# A nanobody against a Paenibacillus zinc-finger domain

The surface this nanobody covered was largely greasy, with two neighboring phenylalanines on a loop and a valine and a leucine nearby. Acidic side chains, a lysine and an asparagine completed the site. It belonged to a transcription factor zinc-finger domain-containing protein from Paenibacillus, and the sequence here may be just one domain.

Target sequence: MEDKMDFICPVCGYDELKQPPYDEKGNESFDVCLCCGFEFGVDDMLFTFEAYRKEWLSNGAKWFFANIQSDNWSVDDQLKNIEKIKPMYTPYNRRKR

Starting nanobody: QVQLVESGGGLVQAGGSLRLSCVVSGSGFDSNVLGWYRQAPGKQRELVAAIITRHQILYVDSVKGRFTISKDNAKKTVYLQMNSLKPEDTADYFCNLMNRLNPDDQVWGQGTQVTVSS

A model of the two together, with the target as the first chain:
Amino acid sequence: MEDKMDFICPVCGYDELKQPPYDEKGNESFDVCLCCGFEFGVDDMLFTFEAYRKEWLSNGAKWFFANIQSDNWSVDDQLKNIEKIKPMYTPYNRRKR
Amino acid sequence: QVQLVESGGGLVQAGGSLRLSCVVSGSGFDSNVLGWYRQAPGKQRELVAAIITRHQILYVDSVKGRFTISKDNAKKTVYLQMNSLKPEDTADYFCNLMNRLNPDDQVWGQGTQVTVSS
Repeated sequence: MEDKMDFICPVCGYDELKQPPYDEKGNESFDVCLCCGFEFGVDDMLFTFEAYRKEWLSNGAKWFFANIQSDNWSVDDQLKNIEKIKPMYTPYNRRKR
Repeated sequence: QVQLVESGGGLVQAGGSLRLSCVVSGSGFDSNVLGWYRQAPGKQRELVAAIITRHQILYVDSVKGRFTISKDNAKKTVYLQMNSLKPEDTADYFCNLMNRLNPDDQVWGQGTQVTVSS
């Protein structure tokens, strides 16, 4: 149960990541969030999570891989998942230690 | 300018195996999302498997453990190994390349028919 908090995209709140975006040591997964398209270890060198989220929302919150989008998907509901994320170390674009 | 050509379809008995190949000509093989989709008569095209990144591979639940997607960068070829085939797997199978930076930009192959007899 608590494991699912580590499986949430810090950009868009997508909560079915197959692994944490960053491990306990801060190593990047290099996965792409299937919802917003953020690549962990690449895009975080260029954008904060908040900046990427703003751009993604302004473009209509389109799914990167829409094949897995559920019929009842709500961006507003998904964004609430972001507040569930524990503070995390991100060695590239957020130096909050 | 990117073209996808599938091959390897055919008639096979239930429990059998087939390997589909998709040769990608043009640019973008290594940097884009590669996938296999299928469409049975009267049904919508559905995802079967996709390589999102080198390390991020998706399968639909109905094929997990039976199908394997892979690619050969030198041959610019993506494969679908299909084992333990069932009559429900009967469909046209399509290769797809999706632009990583613009997901609306997709290229499809012409398809290859797989028929699984009982």

All structures and binding effects here, however plausible, were computed rather than measured. Residues are numbered sequentially along each chain, without an antibody scheme. Each trial made one or more replacements in the running best, initially the starting nanobody.

## CDR2 and CDR3 over the hydrophobic patch

Trial 1 combined A50->V, I52->N and R100->Y. The binder's A50 had touched target F65, and I52 had rested on target V32, L34 and F65. R100 had lain against target V32 and F64, hydrogen-bonded to the G37 backbone and formed a salt bridge with E39. The variant was predicted to bind far more weakly. It had no reliable position on the target, and the blame could not be divided among the replacements.

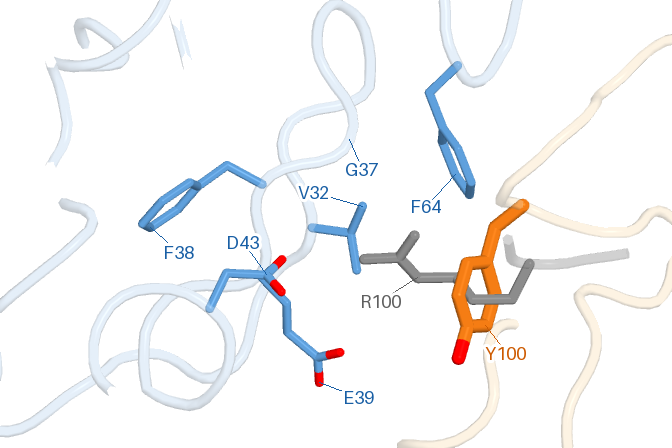
R100->Y laid onto the earlier pose near target V32, E39 and F64, with the old side chain gray, the new one orange and target residues blue. Throughout, dashed lines are the polar contacts of just the one model drawn; the text follows the consensus of the predictions, so the two can differ.

Trial 2 made L58->S, R100->S and P103->S, changing that arginine along with a leucine on target L34 and F65 and a proline on target F64. This was expected to hurt badly. No clear binding arrangement emerged, perhaps because serines offered neither greasy bulk nor charge.

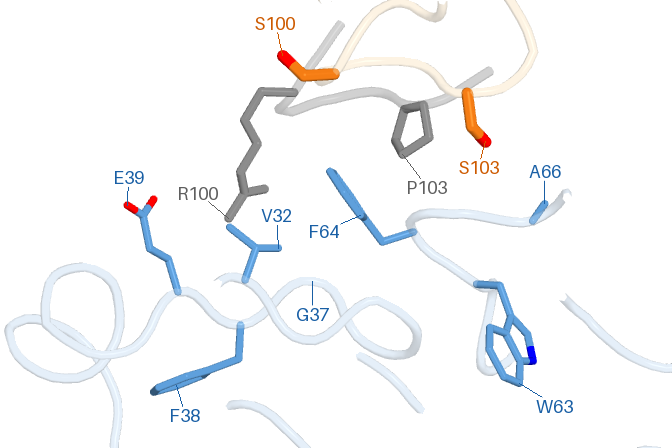
R100->S and P103->S beside target V32, E39 and F64.

Trial 3 tried I52->L alone, at the contact with target V32, L34 and F65. The result was a much poorer predicted binder that could not be placed with confidence. Leucine matches isoleucine in size but branches differently, so shape probably mattered here.

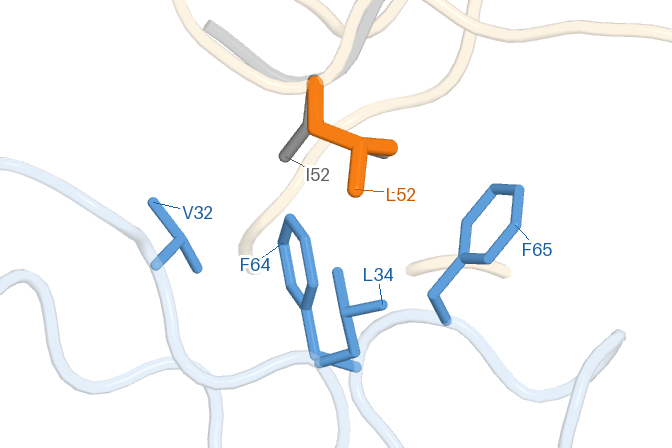
I52->L laid onto the earlier pose among target V32, L34, F64 and F65.

In trial 4, L58->G removed the side chain lying against target L34 and F65. Binding became far less likely, by the model, and the pose was uncertain. Glycine may have left that patch uncovered or loosened the binder's backbone.

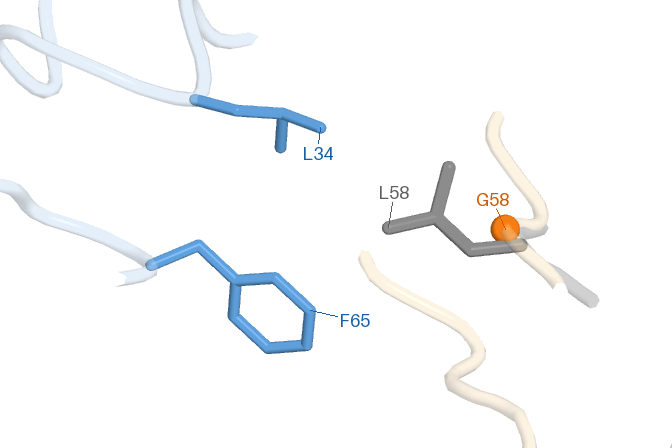
L58->G opposite target L34 and F65.

Trial 5 shortened the same leucine, opposite target L34 and F65, with L58->V. This was predicted to be helpful, and the variant became the running best. Valine only grazed those two residues, so the contacts did not explain the gain. Its compact, branched shape may have steadied the backbone while keeping the spot nonpolar.

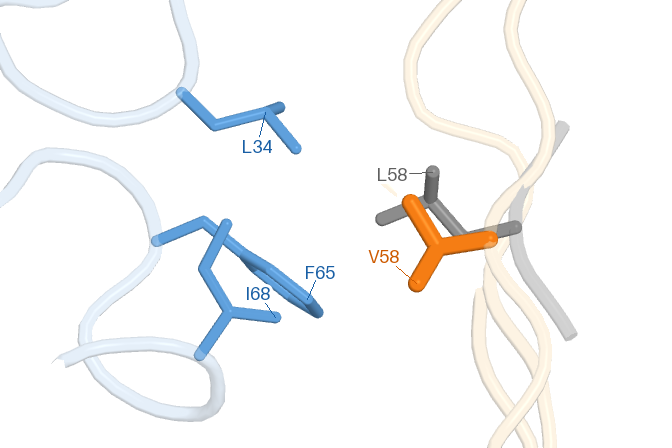
L58->V near target L34, F65 and I68.

Trial 6 brought V33->L, I52->T and P103->I. The binder's V33 and P103 had both leaned on target F64, and I52 on target V32, L34 and F65. The set was predicted to be very harmful.

The nanobody shifted: L33 still met target F64, T52 touched target V32 and hydrogen-bonded to E39, and I103 met target K62. Binder T53, R54 and V58 gained contacts with target E39, F30 and F65, respectively, but binder Y37 lost its packing and hydrogen bond with target N67, and A50 left target F65. The new contacts apparently could not make up for the old.

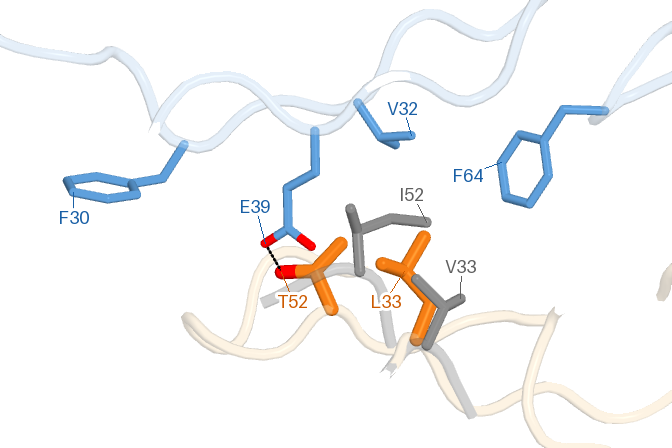
I52->T and V33->L near target V32, E39 and F64, with the old binder laid onto the new pose.

Trial 7 joined A50->L, at the contact with target F65, to R100->K and P103->L, both on target F64. The arginine had also met target V32 and E39. Predicted binding fell sharply, leaving no dependable pose. Keeping a positive charge was not enough in this combination, where leucine may have crowded the alanine's space.

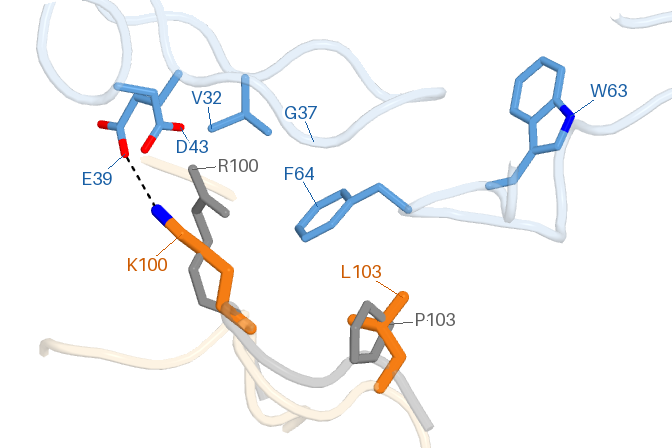
R100->K and P103->L beside target V32, E39 and F64.

Trial 8 made V58->T, where valine had brushed target L34 and F65. The variant was much less likely to bind, by the model. Threonine kept only a faint touch on F65. Since it resembles valine with a hydroxyl in place of a methyl, polarity was the likely problem.

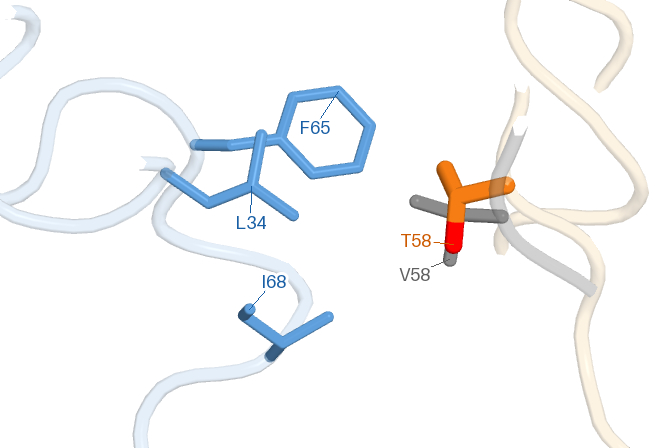
V58->T near target L34, F65 and I68.

Trial 9 combined T53->V, R100->Q and P103->E. T53 had skimmed target F30 and V32, R100 had engaged target V32, E39 and F64, and P103 had sat on F64. The trio was expected to hurt greatly. No trustworthy pose was found, though losing the salt bridge could have contributed.

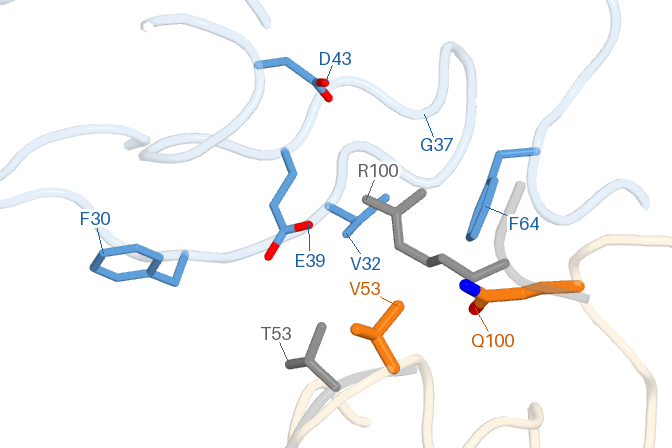
R100->Q and T53->V with target F30, V32, E39 and F64.

## Around the phenylalanine loop and the nearby strand

Trial 10 introduced R54->E, M98->Q and N99->S. Of the old residues, only M98 had steady partners, target F64 and F65. The set was predicted to be harmless but no real help, so the running best stayed. Q98 hydrogen-bonded to the backbone of target F64, and S99 lightly touched that residue. The new bond may have offset the lost packing.

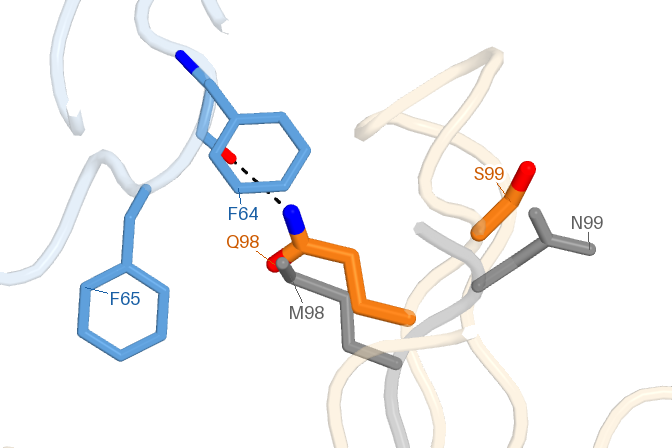
M98->Q and N99->S beside target F64 and F65.

Trial 11 made I52->E, V58->W and P103->I. I52 had covered target V32, L34 and F65, V58 had grazed the latter two, and P103 had met target F64. This gave a far poorer predicted binder with no settled placement. Either charge or bulk could have disrupted the fit over the greasy patch.

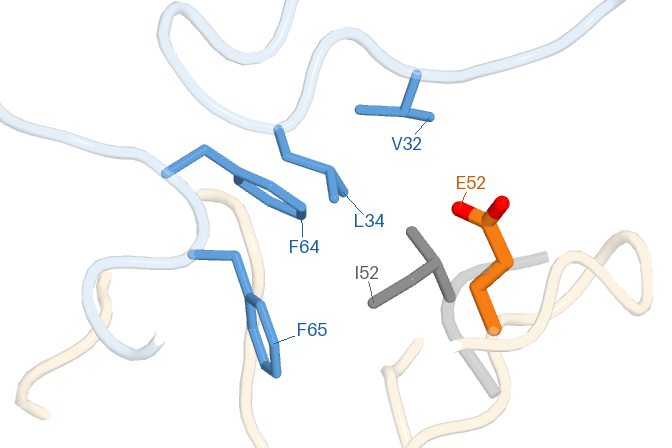
I52->E laid onto the earlier pose near target V32, L34 and F65.

Trial 12 changed only the methionine on target F64 and F65, through M98->T. Much weaker binding was predicted. T98 made no lasting contact, although binder I52 picked up target F64. Threonine was probably too short to reach a loop that both methionine and glutamine could.

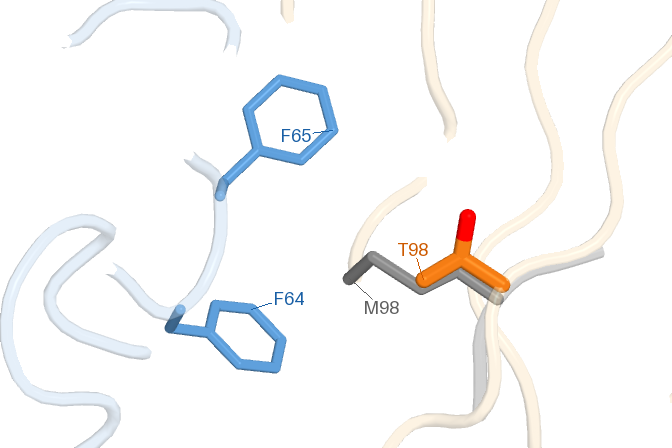
M98->T opposite target F64 and F65.

Trial 13 isolated I52->E, at the contact with target V32, L34 and F65. It was predicted to be severely harmful, and the pose was again unresolved. Burying a carboxylate against nonpolar groups is costly, and that alone might have accounted for trial 11.

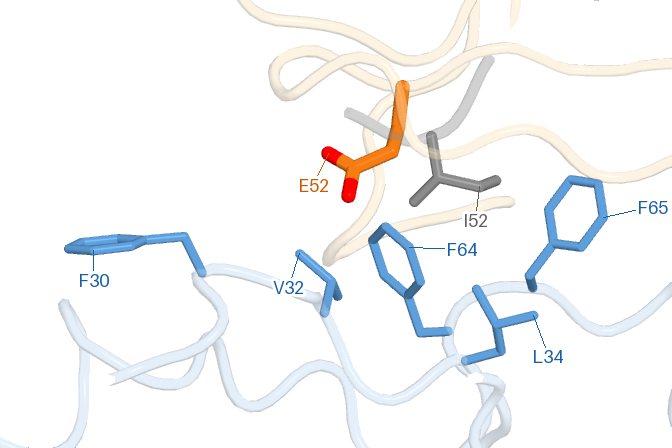
I52->E laid onto the earlier pose among target F30, V32, L34 and F65.

Trial 14 grouped I52->L, T53->N and Q56->N. I52 had sat on the hydrophobic patch and T53 had skimmed target F30 and V32. Q56 had lain along target D31 and V32, hydrogen-bonding to the V32 backbone. By the model, this variant was far less likely to bind. It lacked a convincing pose, but so had I52->L alone, which left the asparagines' effect unknown.

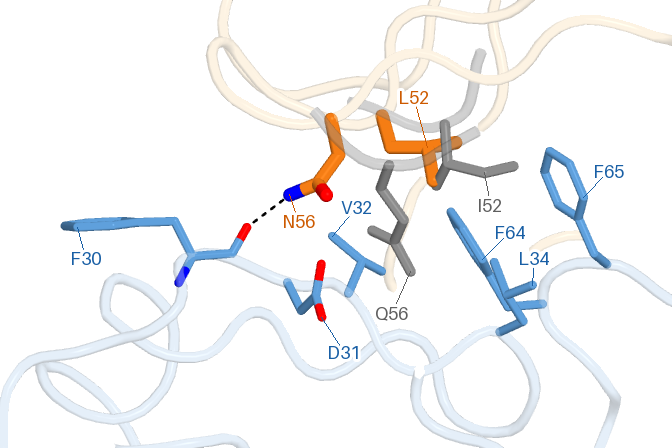
I52->L and Q56->N near target D31, V32, L34 and F65.

Trial 15 applied P103->E by itself to the proline resting on target F64. It was expected to hurt, though less than the earlier setbacks. Glutamate made only glancing contact with target K62, W63 and F64. It seemingly gave up packing without gaining a salt bridge to the lysine.

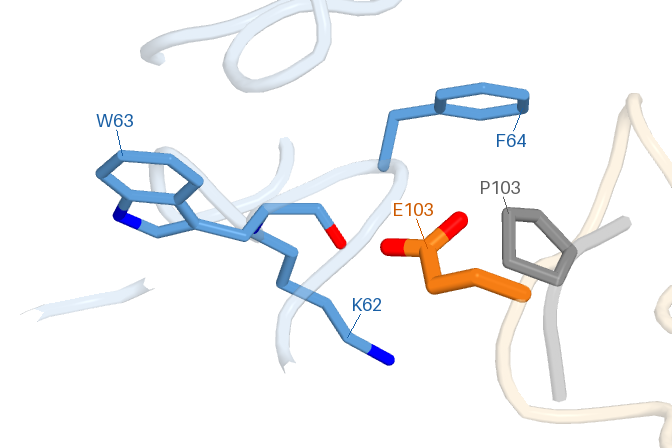
P103->E beside target K62, W63 and F64.

In trial 16, Q56->I replaced the glutamine that met target D31 and V32. The variant was predicted to bind much more weakly and could not be reliably positioned. An isoleucine side chain cannot hydrogen-bond, so losing the link to the target's backbone was a plausible cause.

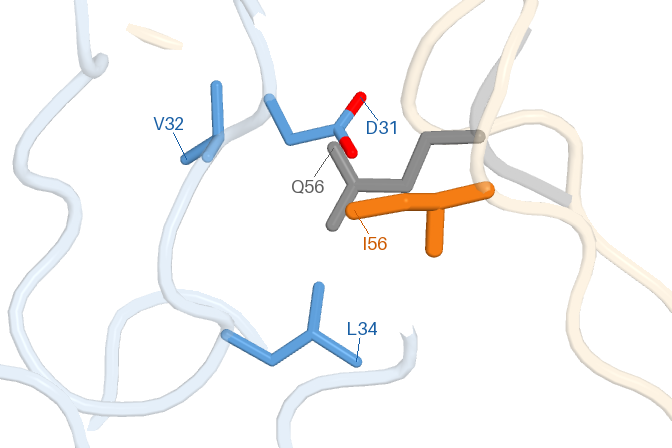
Q56->I near target D31, V32 and L34.

## CDR3 and the acidic edge

Trial 17 combined I52->V, R100->W and P103->I. Between them, the old residues had covered target V32, L34, F64 and F65 and paired with E39. The outcome was a far poorer predicted binder without a well-defined pose. Altered packing and the missing charge may both have played a part.

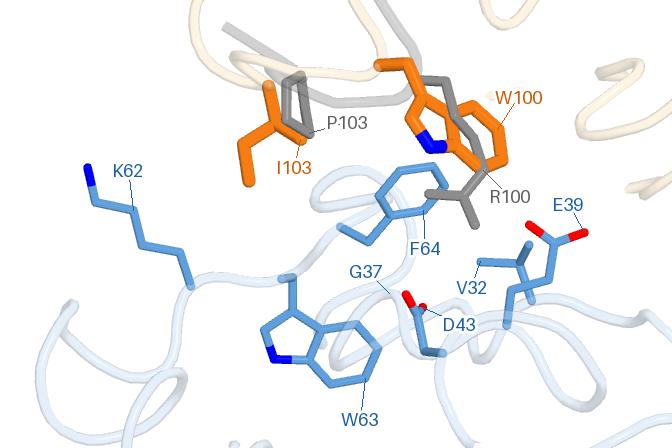
R100->W and P103->I among target V32, E39, K62 and F64.

Trial 18 made N32->D in the binder's CDR1, with N99->F and L101->R in CDR3. None of the old residues had held a steady target contact. The variant was predicted to bind more tightly, and all three replacements entered the running best. D32 and F99 still had no regular partner, while R101 formed salt bridges with target E39 and D43. Those bridges were a likely source of the gain, though this trial alone could not separate the three.

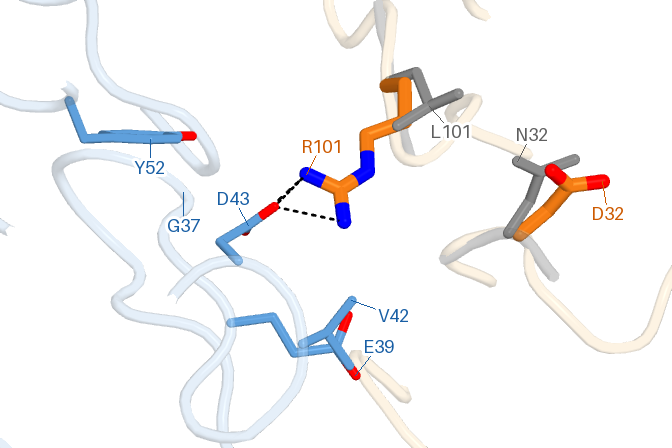
Binder replacements L101->R and N32->D, with target E39, V42 and D43.

Trial 19 made R101->L, restoring leucine in place of the arginine paired with target E39 and D43. This was predicted to be harmful, and the running best stood. Leucine lost both bridges and found no other stable contact. With binder D32 and F99 unchanged, the comparison supported a contribution from the arginine itself.

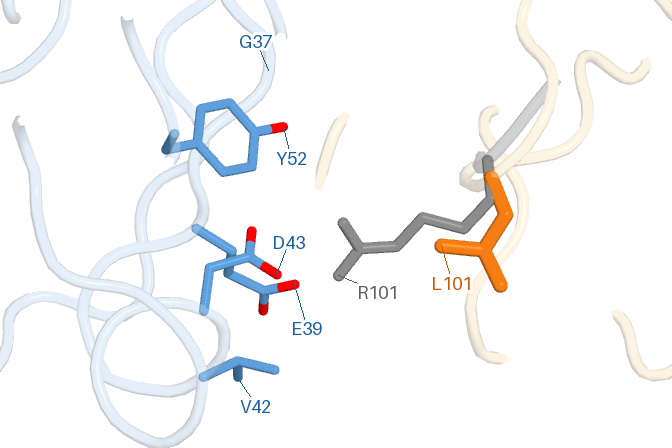
R101->L near target E39, V42 and D43.

## The whole interface

The overall best came from trial 18 and carried N32->D, L58->V, N99->F and L101->R. It was a far better predicted binder than the start, though confidence in its modelled interface was only moderate.

Final nanobody: QVQLVESGGGLVQAGGSLRLSCVVSGSGFDSDVLGWYRQAPGKQRELVAAIITRHQIVYVDSVKGRFTISKDNAKKTVYLQMNSLKPEDTADYFCNLMFRRNPDDQVWGQGTQVTVSS

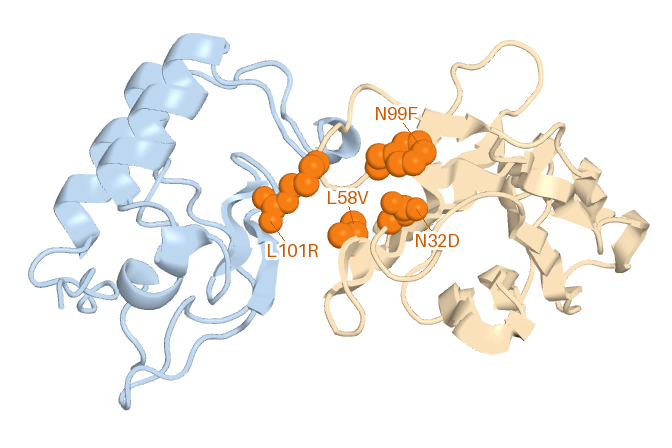
The final complex, with the target pale blue, the binder pale orange and side chains that differ from the start as orange spheres.

The predictions favored a closely fitted nonpolar cover for target L34, F64 and F65. On the binder, that meant isoleucine at 52, compact valine at 58, proline at 103 and enough reach at 98, where methionine served and glutamine was tolerated in one combination. Binder V33, L47 and A50 completed the cover, and Y37 hydrogen-bonded to target N67, though none of these was tested alone.

Around that center, the predictions favored binder Q56 for the backbone of target V32, and R101 for target E39 and D43. Binder R100 also paired with E39 and looked worth keeping, although it was only ever replaced alongside other residues. They argued against charge or different branching at 52, glycine or a polar group at 58, a short side chain at 98, glutamate at 103 and loss of the hydrogen bond at 56.